Designing an antibody Fv against a KTSC domain-containing protein

The target, a KTSC domain-containing protein from Chlamydiales bacterium 38-26: MENRKSITCGIGFADSEALSFKSDKDTVTVYLQAWNGVILKIEFIDYLCFFNLNTQYISDLCENSTGDLLQKVLDRHYQEIPFDHGYKLYQFIDISDDPVTEIVCKNLLITDVKDYP

The starting Fv, numbered sequentially along each chain: VH: EVQLVESGGGLVKPGGSLRLSCAASGFTIGDEAVSWVRQTPEKRLEWVATIYGDGGYTYFPDSVQGRFTISRDNAKNSLYLQMNSLRAEDTAVYYCARYTVSLTENRFESWGQGTTVTVSS VL: DIVMTQTPLSLSVTPGQPASISCKSSQSLLDYQGLNLVNWYLQKPGQSPQLLIYLNSNRASGVPDRFSGSGSGTDFTLKISRVEAEDVGVYYCLQTMDPPYTFGGGTKVEIK

Nothing here is measured: the structures and the effects on binding are all computed predictions.

Q: What verdict would you give light-chain Y to S at position 32, with Y to R at position 101, for binding the target?

A: Unfavourable; predicted binding goes down. Light-chain Y32, in CDR-L1, lies against target I7, T8, C9, L108 and I110. Serine hydrogen-bonds to T8 but otherwise rests only against I7. In CDR-L3, R101 leans on target W35, giving up tyrosine's hydrogen bond to the target G10 backbone. The binder also shifts. Uncovering a largely hydrophobic patch probably hurts, though the edits cannot be separated.

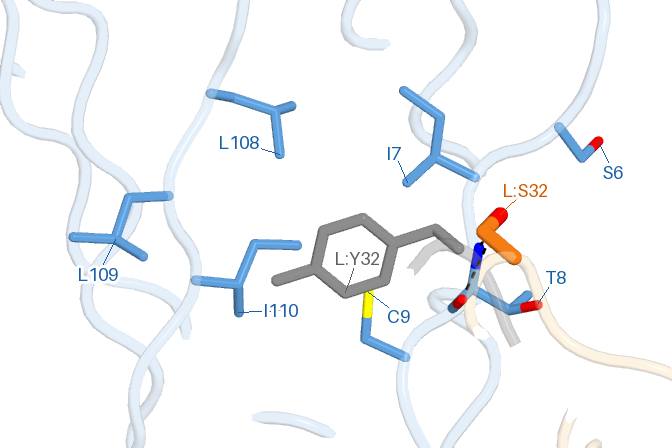
Light-chain Y to S at position 32 near target I7, T8, C9, L108 and I110, with the old side chain gray, the new one orange and target residues blue. Here and below, any dashes link polar atoms that lie close in one sampled model; the description keeps to bonds found in a majority of the models.

Q: Heavy-chain V to I at position 101, with light-chain Y to R at position 32: keep or toss, binding-wise?

A: Toss; predicted binding worsens greatly, and the binder has no reliable placement. Heavy-chain V101, in CDR-H3, only grazes target N36 and V38. The likelier culprit is arginine, which brings a flexible, charged side chain where light-chain Y32 covers hydrophobic residues.

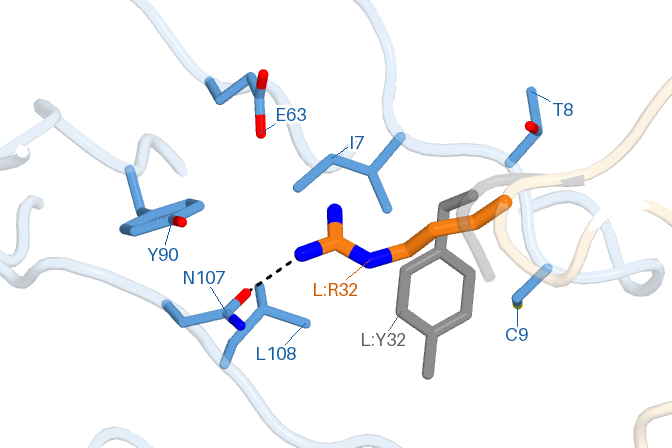
Light-chain Y to R at position 32 near target I7, T8, C9 and L108.

Q: Classify the variant with heavy-chain S to G at position 102 and T to S at position 104 as affinity-enhancing, affinity-reducing, or neutral.

A: Neutral; predicted affinity is about the same, so the starting design remains the current lead. In CDR-H3, glycine brushes target I11 and D112 just as serine does. S104 hydrogen-bonds to the target C9 backbone, where threonine has no lasting contact. The new bonding brings no net benefit, perhaps because glycine loosens the loop.

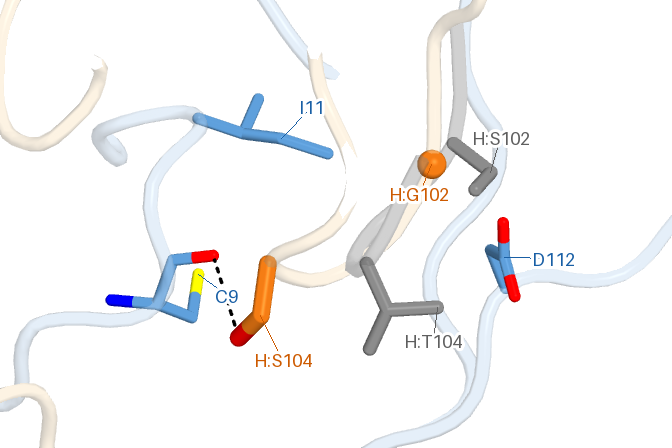
Heavy-chain S to G at position 102 and T to S at position 104 near target C9, I11 and D112.

Q: Does the variant with heavy-chain G to N at position 53 and Y to F at position 57, plus light-chain T to V at position 96, gain or lose affinity?

A: It gains predicted affinity and becomes the current lead, carrying all three edits forward. In CDR-H2, F57 lacks tyrosine's hydrogen bond to target Q33, but still covers Q33, N36 and G37 and now meets W35. This suggests the ring matters more than the hydroxyl. Heavy-chain position 53 stays clear of the target, and light-chain position 96 skims target G10 as before. Heavy-chain L103 also gains a backbone hydrogen bond with G10. No single edit can be credited.

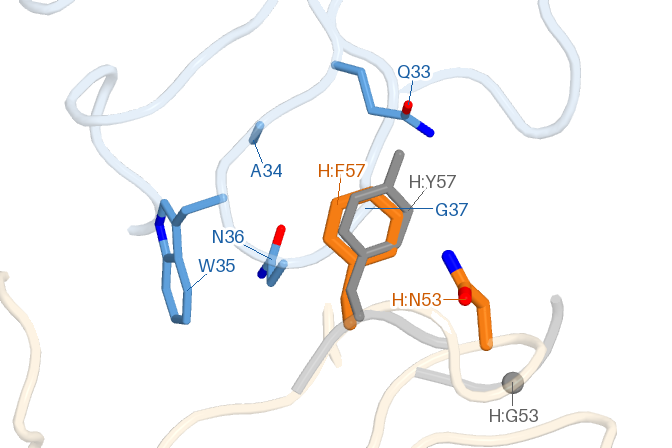
Heavy-chain Y to F at position 57 and G to N at position 53 near target Q33, W35, N36 and G37.

Q: Does the variant with light-chain L to F at position 30, D to I at position 31 and Y to N at position 32 weaken or strengthen the association?

A: It is predicted to weaken it. F30, like leucine, hardly reaches target T8, while I31 settles more closely against T8 and C9 than aspartate does. N32, however, only grazes I7 and T8, losing tyrosine's broad contact and its hydrogen bonds with T8 and I110. Light-chain Y101 also loses its bond to target G10. Added hydrophobic bulk next door apparently cannot replace Y32.

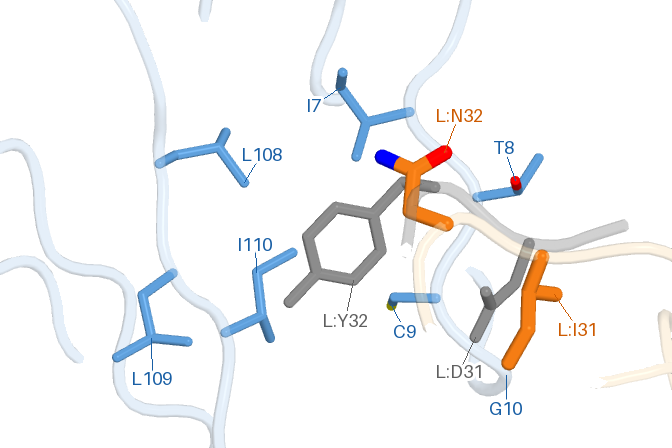
Light-chain Y to N at position 32 and D to I at position 31 near target I7, T8, C9 and I110.

Q: Classify the effect of light-chain D to Y at position 31, Y to V at position 32 and Y to P at position 101 on interface affinity: enhancing, neutral, or detrimental?

A: Strongly detrimental in the prediction, with no trustworthy docked structure. Valine is hydrophobic but probably too short to span target I7 to I110 as Y32 does. Proline cannot donate a hydrogen bond to target G10 and may distort CDR-L3, while Y31 adds bulk beside target T8 and C9. Any of these could contribute.

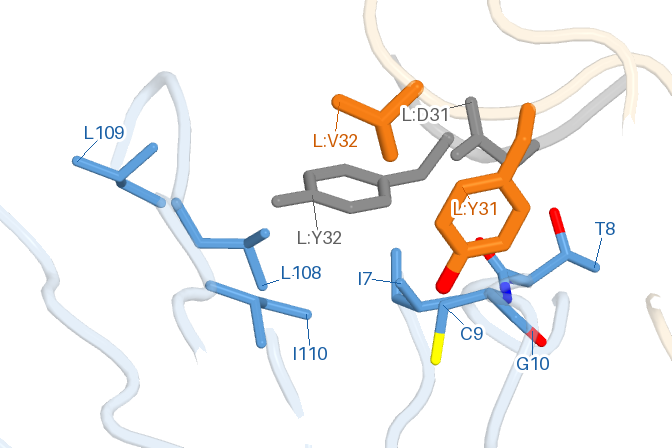
Light-chain Y to V at position 32 and D to Y at position 31, laid onto the current lead's pose near target I7, T8, C9 and I110.

Q: What verdict would you give heavy-chain S to F at position 102, with light-chain D to N at position 31 and M to R at position 97?

A: Unfavourable; computed binding goes down. F102 only brushes target D112, and N31 stays marginal beside target T8 and C9. R97 lies against T8 as methionine does, but adds a charge. Elsewhere, heavy-chain L103 trades its backbone bond with target G10 for contact with I11 and T111, heavy-chain N106 bonds to G10, and light-chain Y32 loses a bond to T8. These mixed changes do not clearly explain the decline.

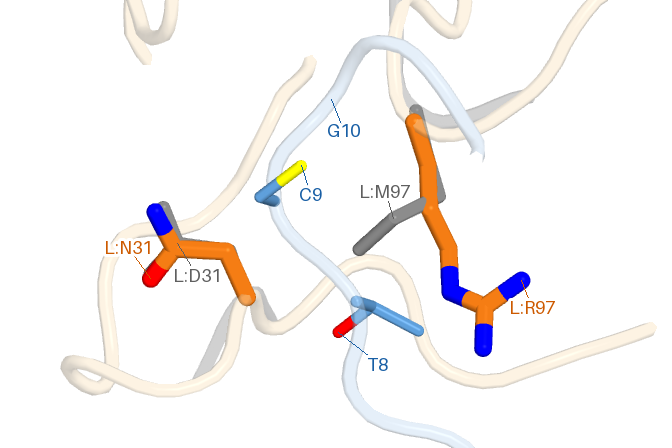
Light-chain M to R at position 97 and D to N at position 31 near target T8, C9 and G10.

Q: Heavy-chain Y to L at position 59, with light-chain D to A at position 31 and Y to F at position 101: keep or toss?

A: Toss; predicted binding is far worse, and the binder's position becomes uncertain. Heavy-chain Y59 rests against target W35, and leucine may be a poorer partner for that flat ring. F101 lacks the hydroxyl that bonds to target G10, and A31 removes a charge near target T8 and C9. Which loss matters most is unresolved.

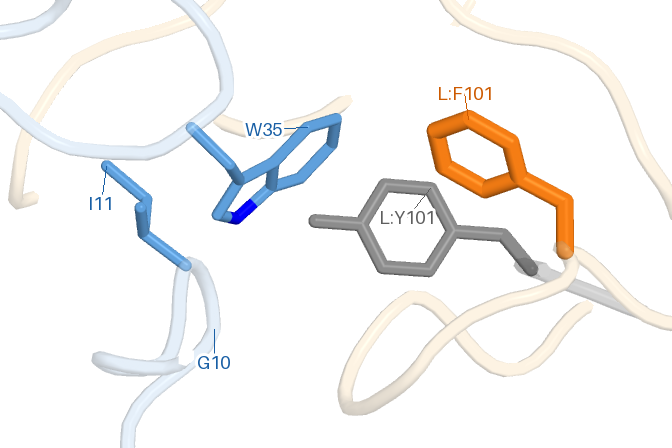
Light-chain Y to F at position 101, laid onto the current lead's pose near target G10, I11 and W35.

Q: Classify the variant with heavy-chain Y to H at position 52 and light-chain Y to T at position 32 as affinity-enhancing, affinity-reducing, or neutral.

A: Sharply affinity-reducing, as modelled, and no dependable complex emerges. Heavy-chain Y52 lies against target W35 and N36, while light-chain Y32 covers the patch around I7 and I110. Both replacements are smaller, so the variant plausibly loosens two separate footholds at once.

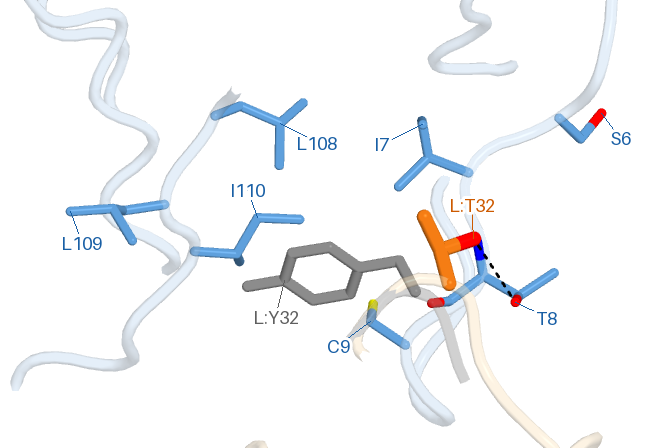
Light-chain Y to T at position 32 near target I7, T8, C9, L108 and I110.

Q: Tell me whether the variant with heavy-chain Y to T at position 52 and F to S at position 57 gains or loses affinity.

A: It loses a great deal of predicted affinity and cannot be placed with confidence. The two CDR-H2 rings together cover target Q33, W35, N36 and G37. Short polar side chains probably leave that surface uncovered.

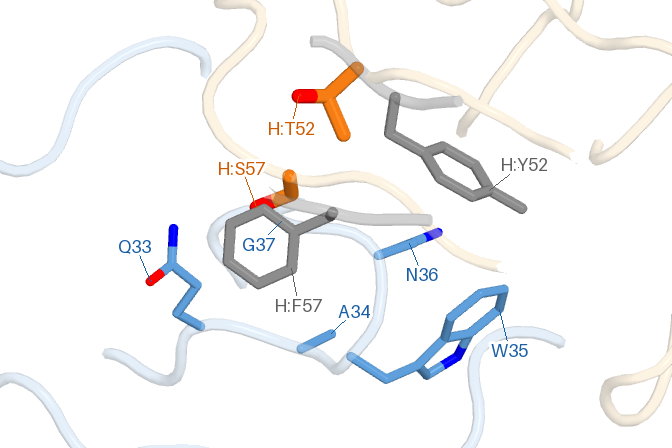
Heavy-chain F to S at position 57 and Y to T at position 52 near target Q33, W35, N36 and G37.

Q: Does the variant with heavy-chain G to K at position 55 and light-chain L to V at position 30 weaken or strengthen the association?

A: It is predicted to strengthen it, and both edits join the current lead. K55, like glycine, makes no lasting target contact. Where L30 only skims target T8, V30 hydrogen-bonds to it through its own backbone, so the smaller side chain may help by letting CDR-L1 settle differently. Heavy-chain L103 meanwhile loses its backbone bond with target G10, and the contacts explain the gain only partly.

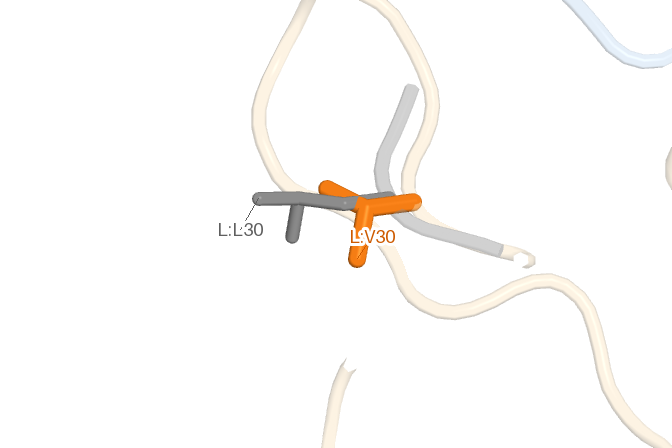
Light-chain L to V at position 30, with no target residue close enough to be drawn.

Q: Classify the effect of heavy-chain F to L at position 57 and N to D at position 106, with light-chain Y to F at position 32: enhancing, neutral, or detrimental?

A: Strongly detrimental to predicted affinity, leaving the binding mode in doubt. Leucine removes the flat ring over target Q33 and W35 through G37, and D106 puts a charge near target G10. F32 keeps the ring and lacks only the hydroxyl, but with its companions it cannot show whether that hydroxyl is needed.

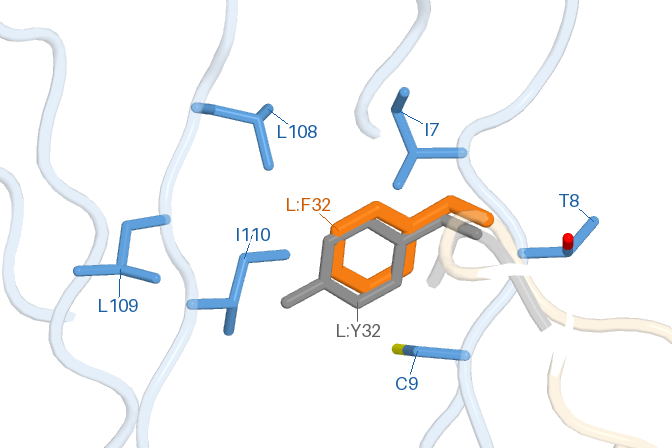
Light-chain Y to F at position 32 near target I7, T8, C9, L108 and I110.

Q: What verdict would you give heavy-chain F to Q at position 57, with light-chain V to L at position 96?

A: Unfavourable; predicted binding falls steeply, without a credible bound arrangement. Flexible, polar glutamine is probably a poor substitute for the ring beside target W35 and N36, in keeping with the serine and leucine variants. Light-chain V96 hardly reaches target G10, though the larger leucine might crowd nearby loops.

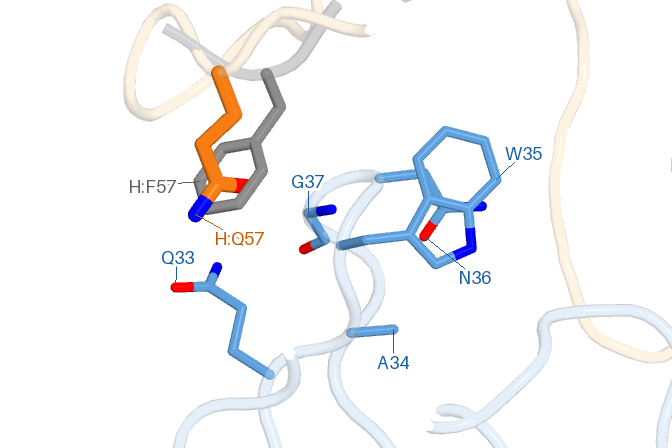
Heavy-chain F to Q at position 57 near target Q33, W35, N36 and G37.

Q: Light-chain L to Y at position 37, with Y to H at position 101: keep or toss, binding-wise?

A: Keep; predicted binding improves, and both edits enter the current lead. In CDR-L1, L37 only brushes target C9 and G10, whereas Y37 lies against G10, whose lack of a side chain may let a ring approach closely. H101 has no lasting target contact, so tyrosine's hydrogen bond to G10 is dispensable in this setting. Heavy-chain L103 leaves target C9 for G10, I11 and T111, and light-chain Y32 eases away from T8 and C9. The gain belongs to the pair.

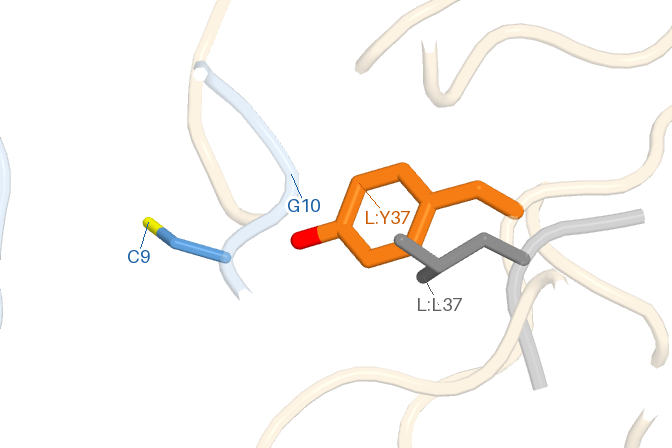
Light-chain L to Y at position 37 near target C9 and G10.

This variant is the best overall, with a confidently modelled interface and far better predicted binding than the start: VH: EVQLVESGGGLVKPGGSLRLSCAASGFTIGDEAVSWVRQTPEKRLEWVATIYNDKGFTYFPDSVQGRFTISRDNAKNSLYLQMNSLRAEDTAVYYCARYTVSLTENRFESWGQGTTVTVSS VL: DIVMTQTPLSLSVTPGQPASISCKSSQSLVDYQGLNYVNWYLQKPGQSPQLLIYLNSNRASGVPDRFSGSGSGTDFTLKISRVEAEDVGVYYCLQVMDPPHTFGGGTKVEIK

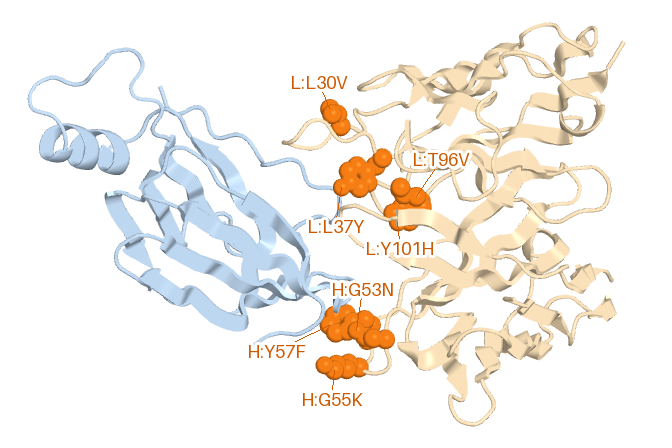
The final complex, with the target pale blue, the binder pale orange and side chains that differ from the start as orange spheres.

The predictions favor a binder that covers two regions of this target. Around target Q33 and W35 through G37, they favor aromatic rings at heavy-chain positions 52, 57 and 59, with no hydroxyl needed at 57. Light-chain P99 also rests against W35.

Across target I7 through I11 and L108 through D112, they favor large side chains supported by hydrogen bonds involving the backbone. Light-chain Y32 covers I7, L108 and I110 and bonds with T8 and I110. Heavy-chain L103 supplies hydrophobic bulk against I11, L40 and I110, and its backbone bonds to D112. On the light chain, D31 meets C9, M97 meets T8, and Y37, paired with H101, covers G10.

Avoid replacing light-chain Y32 or trading the CDR-H2 rings for smaller or non-aromatic side chains. Every such variant has worse predicted binding, although none tests an edit alone. An extra hydrogen bond is not enough by itself to expect a gain.